The target is the sporulation protein SsgA from Actinomycetes.

Target sequence: MTELIYPATAVLNGQHRVPVSLIYDPADPWAVTLAVGARLWLFARDLLASGVYEPAGHGDVQVRPDTGGAVDAVLVSLSSPSGTAELALPRGTVEALLDAADALVPAGHEEIDWDTEWSHLTEGPAAA

Starting antibody Fv, with its heavy chain (HC) and light chain (LC) each numbered sequentially: VH: QVELVQSGAEVKKPGESLKISCKGSGYGAKYMDIGWVRQAPGKGLEWMGIISLRSGSTRYSPSFQGQVTISADKSISTAYLQWSSLKASDTAMYYCATYNRIERAFGYWGQGTLVTVSS VL: DIALTQPASVSGSPGQSITISCTGTSSDVGKLIGFSWYQQHPGKAPKLMIYDVSKRASGVSNRFSGSKSGNTASLTISGLQAEDEADYYCSSYAKSLKVIVFGGGTKLTVL

This is the structural model for those sequences.
Amino acid sequence: MTELIYPATAVLNGQHRVPVSLIYDPADPWAVTLAVGARLWLFARDLLASGVYEPAGHGDVQVRPDTGGAVDAVLVSLSSPSGTAELALPRGTVEALLDAADALVPAGHEEIDWDTEWSHLTEGPAAA
Amino acid sequence: QVELVQSGAEVKKPGESLKISCKGSGYGAKYMDIGWVRQAPGKGLEWMGIISLRSGSTRYSPSFQGQVTISADKSISTAYLQWSSLKASDTAMYYCATYNRIERAFGYWGQGTLVTVSS
Amino acid sequence: DIALTQPASVSGSPGQSITISCTGTSSDVGKLIGFSWYQQHPGKAPKLMIYDVSKRASGVSNRFSGSKSGNTASLTISGLQAEDEADYYCSSYAKSLKVIVFGGGTKLTVL
Repeated sequence: MTELIYPATAVLNGQHRVPVSLIYDPADPWAVTLAVGARLWLFARDLLASGVYEPAGHGDVQVRPDTGGAVDAVLVSLSSPSGTAELALPRGTVEALLDAADALVPAGHEEIDWDTEWSHLTEGPAAA
Repeated sequence: QVELVQSGAEVKKPGESLKISCKGSGYGAKYMDIGWVRQAPGKGLEWMGIISLRSGSTRYSPSFQGQVTISADKSISTAYLQWSSLKASDTAMYYCATYNRIERAFGYWGQGTLVTVSS
Repeated sequence: DIALTQPASVSGSPGQSITISCTGTSSDVGKLIGFSWYQQHPGKAPKLMIYDVSKRASGVSNRFSGSKSGNTASLTISGLQAEDEADYYCSSYAKSLKVIVFGGGTKLTVL
């Protein structure tokens, strides 16, 4: 049961290139993780998929297509008590993760109440 | 920038088969979830089912389970609604629309396909 | 059995505010998730106006607002204009049955 890790370079707040990873674990099949440095953001796989073609999300993670610039990016807005950030992820990386996740555990109608599940900031294992 | 374009109007007789289409275009079209919604003449909207273009996974309204087939061709970002044997009561406007599973709403709508089944 | 009940018609004069109600008939409070509202002019496809109870869809005038109290969602149109004359449908997700439900629709007439 091996997680899939898709590293990429994102653009933070339209200015800074930062390393990120999109992570999928088939043991938690309806979620994805975005790693930004030592911080992990867990959110719905369907949120990422919907955000490829339309704005989605009403919590700490919001996803939308990049309609104002290069059409090869997906914008991810992250909110926490300490502030907000926006990351432009390469569309190819987002699609690669979604396609690989769909191959392992097909997208379905599984009901997850994302209003009661946390999207949250955590320190990852490498934060030491 | 997302657009849904449906196949043209159909005039059919009871007992005939029919397959109508809904083609998505725009960035990310292959990741769309597409719902089918029926509107009988002078009546309201009825949800028929949804399909994930990504995987072909479907969910039917209980009222339409076994009555229609919803399918997709991911390679051309197209969803289908299909009858094996039409009835006069199938006369209606059929819309496709994107469905957002997070927001629980139909975002972008096709123009509709009028199906007329006359005995 | 989950149903969304709307009044068959409402009317108002230009400049007035009107409210359209949408009430779930289930005895189990909290089974309906994500109320949305659609406007449909004659011969046209429906258009999303409000989603997630109160969020306006892109390009929708701030004259349209949504709210919820208990199992009743409400669409309010302020500063009523002639082009607001249309049919309005609510929709929600019935979690226990895993079905999407539309209300019966409300015809808004602007007098």

All structures here are predicted, and every effect on binding is computed from them rather than measured.

HC Met32 rests against target Tyr53, and LC Tyr93 hydrogen-bonds to target Glu111. HC Arg54 forms salt bridges with target Asp46 and Asp102, touching Ala49 and lying near Arg45. What happens when HC Met32→Phe, HC Arg54→Asp and LC Tyr93→Gln are made together?

Prediction: Computed binding goes down sharply, and the parent sequence, meaning the best design so far, stays as it is. The variant cannot be placed reliably on the target. Putting an aspartate beside the target's aspartates is a plausible cause, although the other substitutions may contribute.

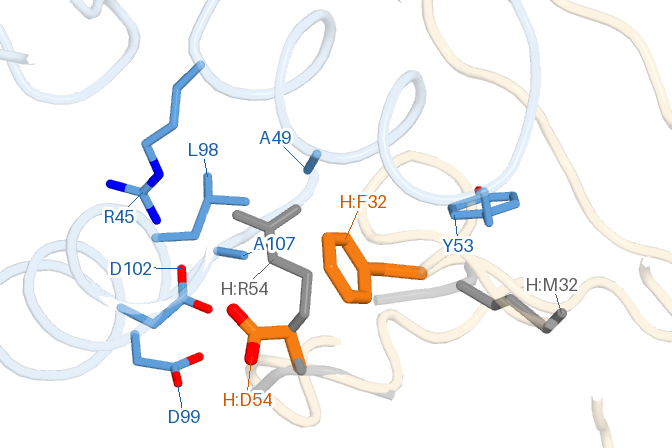
HC Arg54→Asp and HC Met32→Phe laid onto the parent pose, with old side chains gray, new ones orange, and target residues including Arg45, Tyr53 and Asp102 blue. Throughout, dashed lines are the polar contacts of just the one model drawn; the text counts only contacts that most of the models share.

What does HC Arg54→His do on its own, at the position that pairs with target Asp46 and Asp102?

Prediction: Predicted affinity falls, so arginine stays. No dependable bound arrangement emerges. Histidine is shorter and mostly neutral, and probably lacks the reach and charge to bridge these acidic residues.

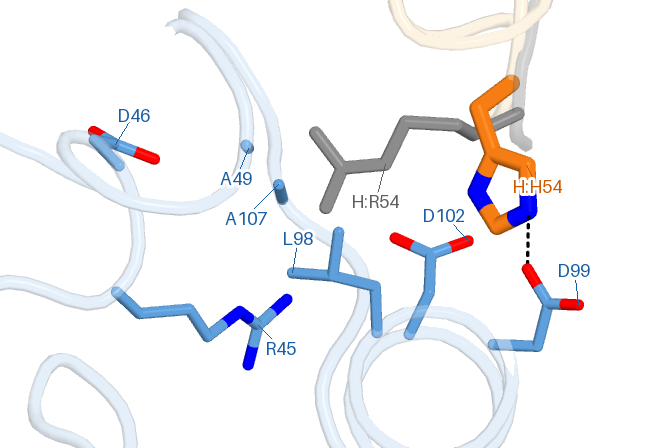
HC Arg54→His with target Arg45, Asp46 and Asp102.

HC Ser57 lies against target Gly108. How does HC Ser57→Leu fare?

Prediction: Predicted affinity is essentially unchanged, and serine is retained. Leucine touches the same glycine, while hydrogen bonds elsewhere are both gained and lost. The extra hydrophobic bulk seems to find little to use on this target loop.

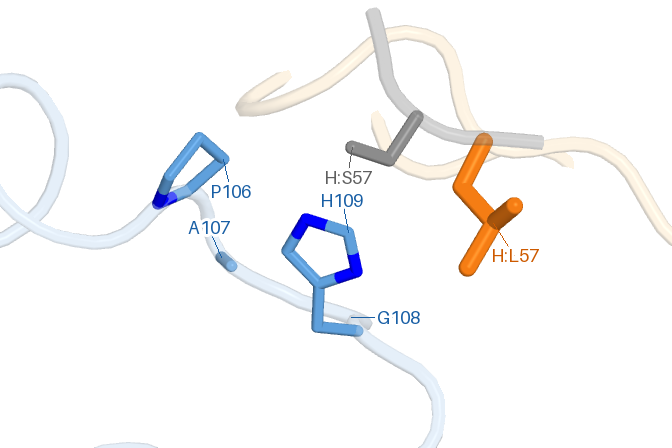
HC Ser57→Leu beside target Ala107, Gly108 and His109.

HC Glu103 hydrogen-bonds to target His58 and to the backbone of target Gly57. What follows from HC Glu103→Leu?

Prediction: The substitution decreases predicted affinity and is dropped. Leucine still touches both target residues, but its side chain cannot hydrogen-bond. This suggests that nonpolar contact is a poor replacement for polar bonds to this loop.

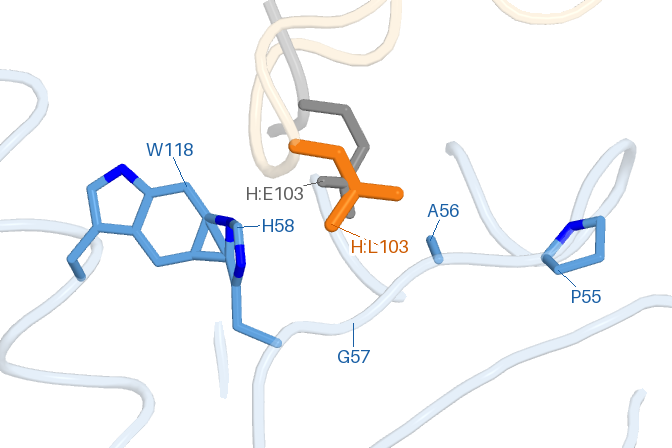
HC Glu103→Leu beside target Gly57 and His58.

How about HC Glu103→Asn, replacing the same partner of target Gly57 and His58?

Prediction: Predicted affinity rises, and this variant becomes the parent sequence. Asparagine gives up the bond to target His58 but hydrogen-bonds to the backbone of target Pro55 and Gly57. Its short amide can donate to backbone carbonyls, as a charged glutamate side chain cannot, which may explain the gain. Nearby, HC Thr98 gains a hydrogen bond to target Glu54, HC Tyr108 settles against that glutamate, and HC Tyr99 forms a backbone hydrogen bond to target Tyr53.

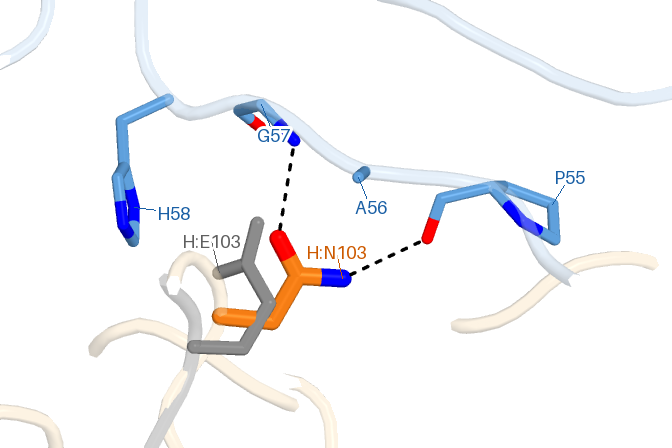
HC Glu103→Asn with target Pro55, Ala56, Gly57 and His58.

With HC Asn103 bonded to the backbone of target Pro55 and Gly57, what is the effect of HC Asn103→Gln?

Prediction: Predicted affinity falls steeply, so asparagine remains. Glutamine keeps the bond to target Gly57 and touches target Ala56, but loses the bond to target Pro55. Since the amide chemistry is the same, the extra methylene probably spoils the fit.

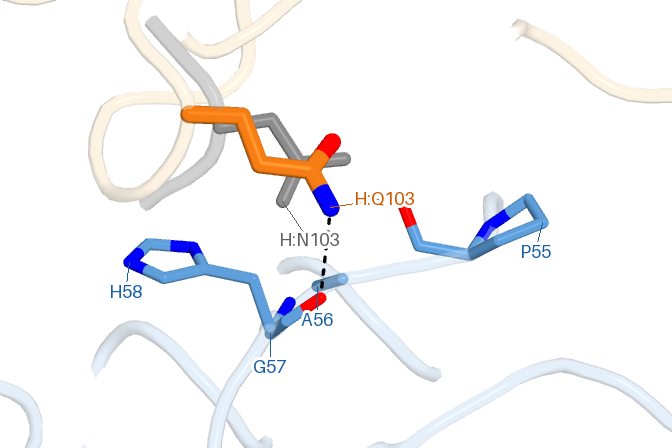
HC Asn103→Gln with target Pro55, Ala56 and Gly57.

HC Gly107 only grazes target Glu54. What comes of HC Gly107→Arg?

Prediction: Computed binding goes up, and the substitution joins the parent sequence. Arginine lies along target Glu54 and Pro55 and hydrogen-bonds to the proline's backbone. The long side chain likely helps by reaching surface that glycine cannot, and its charge may suit the acidic neighbor. The gain comes despite losses elsewhere, including the salt bridge from HC Lys30 to target Asp99.

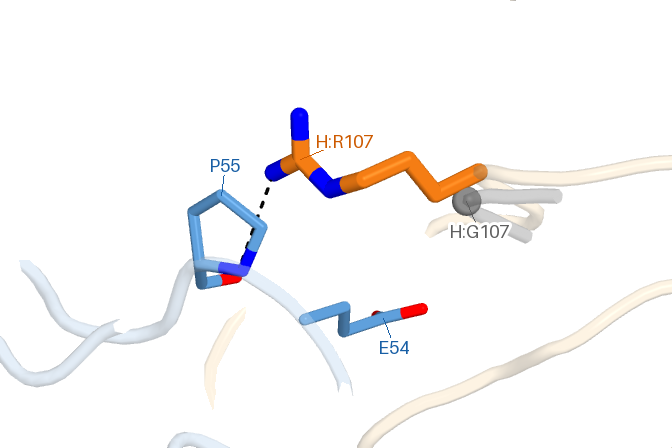
HC Gly107→Arg beside target Glu54 and Pro55.

HC Asp33 hydrogen-bonds through its backbone to target Tyr53. What does HC Asp33→Leu do?

Prediction: Computed binding holds roughly level, and the parent sequence is kept. Leucine makes the same backbone bond, which probably explains why such a different side chain is tolerated.

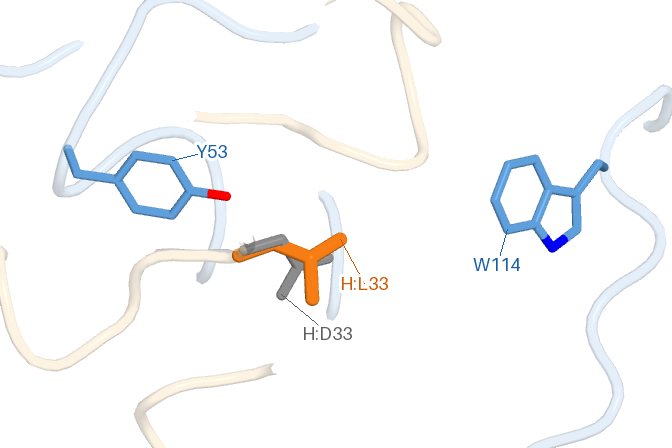
HC Asp33→Leu with target Tyr53 and Trp114.

HC Ser57 now makes only glancing contact with target Gly108. How does HC Ser57→Val compare?

Prediction: There is no appreciable change in predicted affinity, and serine stays. Valine sits more fully against the glycine, but as with leucine, a hydrophobic side chain here appears to add little.

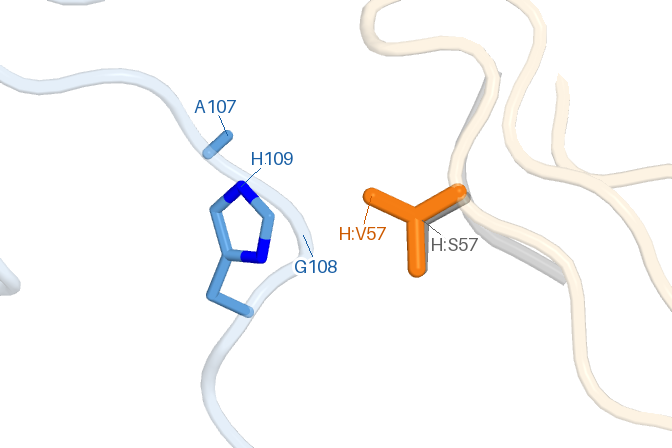
HC Ser57→Val beside target Ala107, Gly108 and His109.

HC Thr98 hydrogen-bonds to target Glu54. What happens with HC Thr98→Tyr?

Prediction: Predicted affinity decreases greatly, and the variant is set aside. Its modelled placement is too uncertain to show new contacts. A large ring in place of a small hydroxyl-bearing side chain may break the bond and crowd the region around target Tyr53 and Glu54.

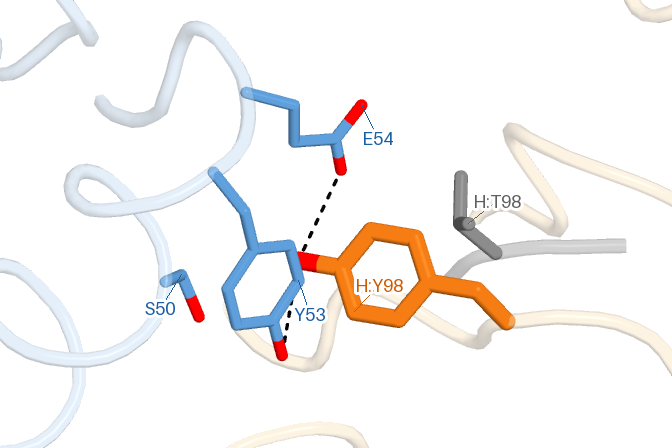
HC Thr98→Tyr with target Ser50, Tyr53 and Glu54.

HC Asn100 touches target Ser50 and hydrogen-bonds to target Glu54. Where does HC Asn100→Met lead?

Prediction: Computed binding goes down, so asparagine is retained. Methionine touches target Glu54 without bonding to it. Some contacts return elsewhere, but HC Asp33 loses its backbone bond to target Tyr53, and HC Arg54 its salt bridge with target Asp46. The amide may therefore help to align the surrounding interface as well as supplying its own bond.

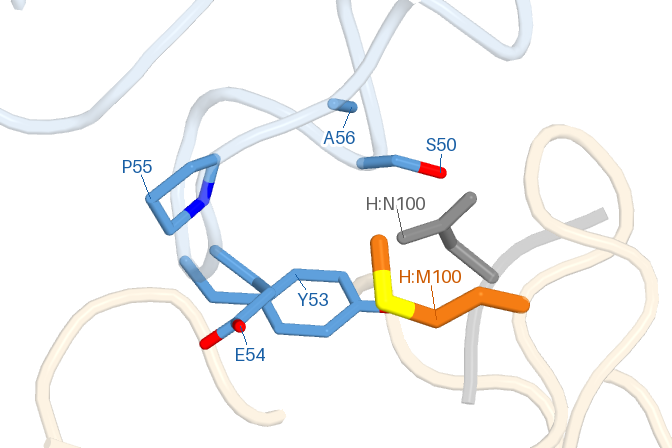
HC Asn100→Met with target Ser50, Tyr53 and Glu54.

HC Met32 contacts target Tyr53, and LC Tyr93 now just brushes target Trp114. HC Ile102 nestles against target Asp46, Leu47 and Gly57, with a backbone hydrogen bond to target His58. What do HC Met32→Ile, HC Ile102→Trp and LC Tyr93→Phe do in combination?

Prediction: Predicted affinity falls a long way, and none of them is carried forward. HC Ile32 still meets target Tyr53, and LC Phe93 leans on target Trp114. HC Trp102 spreads to target Ala44, Ala56 and Glu117 and hydrogen-bonds to target Asp46. However, HC Asp33 and HC Tyr99 lose their backbone bonds to target Tyr53, and HC Thr98 loses its bond to target Glu54. Those losses may outweigh the wider contact, though no single substitution can be blamed.

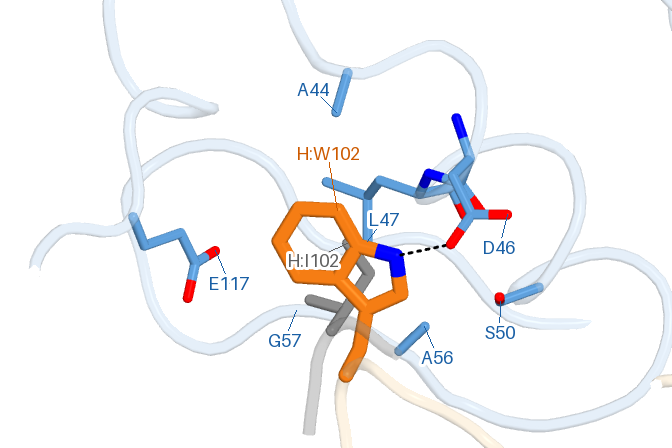
HC Ile102→Trp among target Ala44, Asp46, Leu47, Ala56 and Glu117.

LC Lys95 is only just in contact with target Asp115. What is the result of LC Lys95→Arg?

Prediction: Predicted affinity stays about the same, and lysine is kept. Arginine has equally marginal contact with the aspartate, so exchanging one positive side chain for another seems to matter little here.

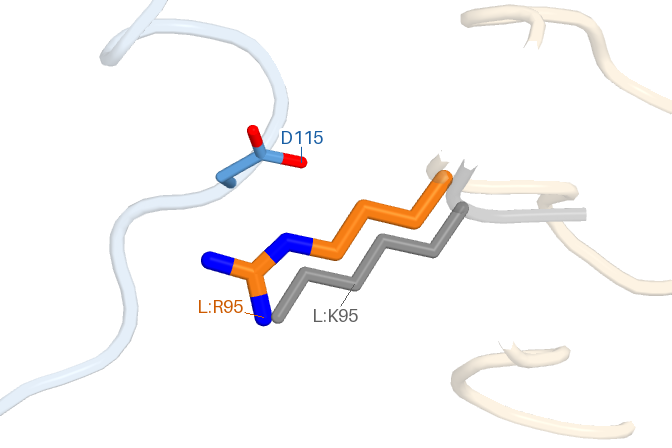
LC Lys95→Arg near target Asp115.

HC Tyr31 sits against target Val52, Tyr53, Glu95 and Asp99, and hydrogen-bonds to that aspartate. How does HC Tyr31→Val turn out?

Prediction: A large decrease in predicted affinity leaves tyrosine in place. The variant has no trustworthy bound structure. Valine is presumably too small to span this helical surface, and it has no hydroxyl to offer target Asp99.

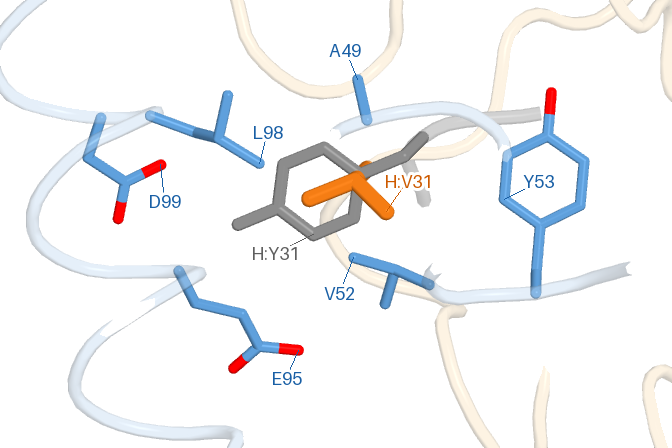
HC Tyr31→Val among target Val52, Tyr53, Glu95 and Asp99.

HC Thr98 bonds to target Glu54, HC Arg107 lies along target Glu54 and Pro55 and bonds to the latter's backbone, and LC Lys55 bonds to the backbone of target His58. What if HC Thr98→Tyr, HC Arg107→Tyr and LC Lys55→Met are combined?

Prediction: Computed binding goes down steeply, and the parent sequence stands. The complex is too uncertain for its contacts to be read. HC Thr98→Tyr alone causes a large fall and could account for this one, so the effects of the other substitutions remain unknown.

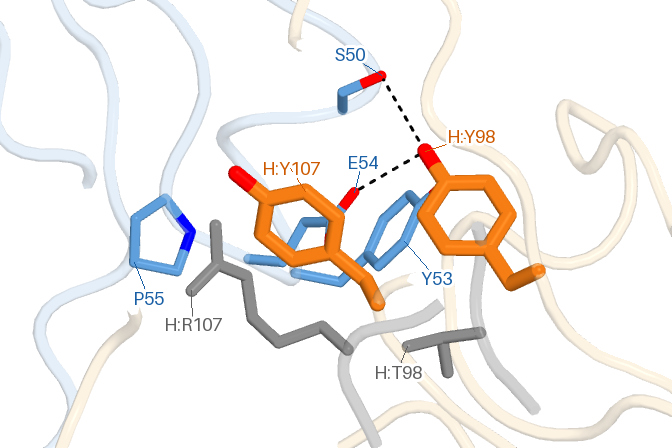
HC Thr98→Tyr and HC Arg107→Tyr with target Tyr53, Glu54 and Pro55.

HC Tyr99 bonds through its backbone to target Tyr53, HC Arg101 forms a salt bridge with target Asp46 and touches target Trp114, and LC Lys98 skims target Glu111. What is the joint effect of HC Tyr99→Phe, HC Arg101→Glu and LC Lys98→Arg?

Prediction: Predicted affinity increases, and all three enter the parent sequence. HC Phe99 keeps the backbone bond, LC Arg98 forms a salt bridge with target Glu111, and HC Ile102 gains contact with target Trp114. HC Glu101 loses the old salt bridge and sits near the like charge of target Glu111, so its own contacts do not explain the gain. The new LC salt bridge may compensate, but the contributions cannot be separated.

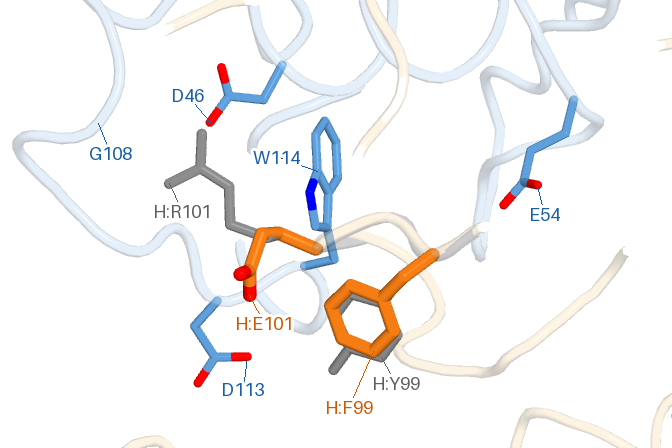
HC Arg101→Glu and HC Tyr99→Phe with target Asp46, Glu54, Asp113 and Trp114.

The best design overall carries HC Tyr99→Phe, HC Arg101→Glu, HC Glu103→Asn, HC Gly107→Arg and LC Lys98→Arg. Its predicted affinity is far above that of the starting antibody, and its interface is modelled with confidence.

Final sequence: VH: QVELVQSGAEVKKPGESLKISCKGSGYGAKYMDIGWVRQAPGKGLEWMGIISLRSGSTRYSPSFQGQVTISADKSISTAYLQWSSLKASDTAMYYCATFNEINRAFRYWGQGTLVTVSS VL: DIALTQPASVSGSPGQSITISCTGTSSDVGKLIGFSWYQQHPGKAPKLMIYDVSKRASGVSNRFSGSKSGNTASLTISGLQAEDEADYYCSSYAKSLRVIVFGGGTKLTVL

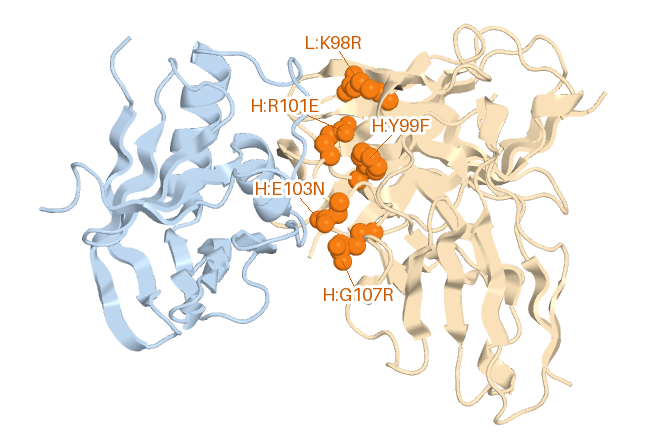
The whole final complex, with the target pale blue, the binder pale orange, and side chains that differ from the start as orange spheres.

What does this target want from a binder?

The predictions favor a close polar fit between the third HC binding loop and the target stretch from Tyr53 to His58. That means short hydrogen-bonding side chains at HC Thr98, HC Asn100 and HC Asn103, and a long arginine at HC 107 to reach target Pro55. On the target's helices, they favor the ring and hydroxyl of HC Tyr31 and the positive charge of HC Arg54, which pairs with target Asp46 and Asp102. In the final model, HC Ile102 supplies nonpolar contact, while HC Arg104 and LC Arg98 pair with target Glu111, though their separate worth is untested.

The predictions disfavor a bulky ring at HC 98, nonpolar replacements at HC 100 and HC 103, a longer amide at HC 103, a small side chain at HC 31, and loss of the positive charge at HC 54. The substitutions tried at HC 33, HC 57 and LC 95 make little difference. Extra contact appears to be a poor trade when it costs the hydrogen bonds to target Tyr53 and Glu54.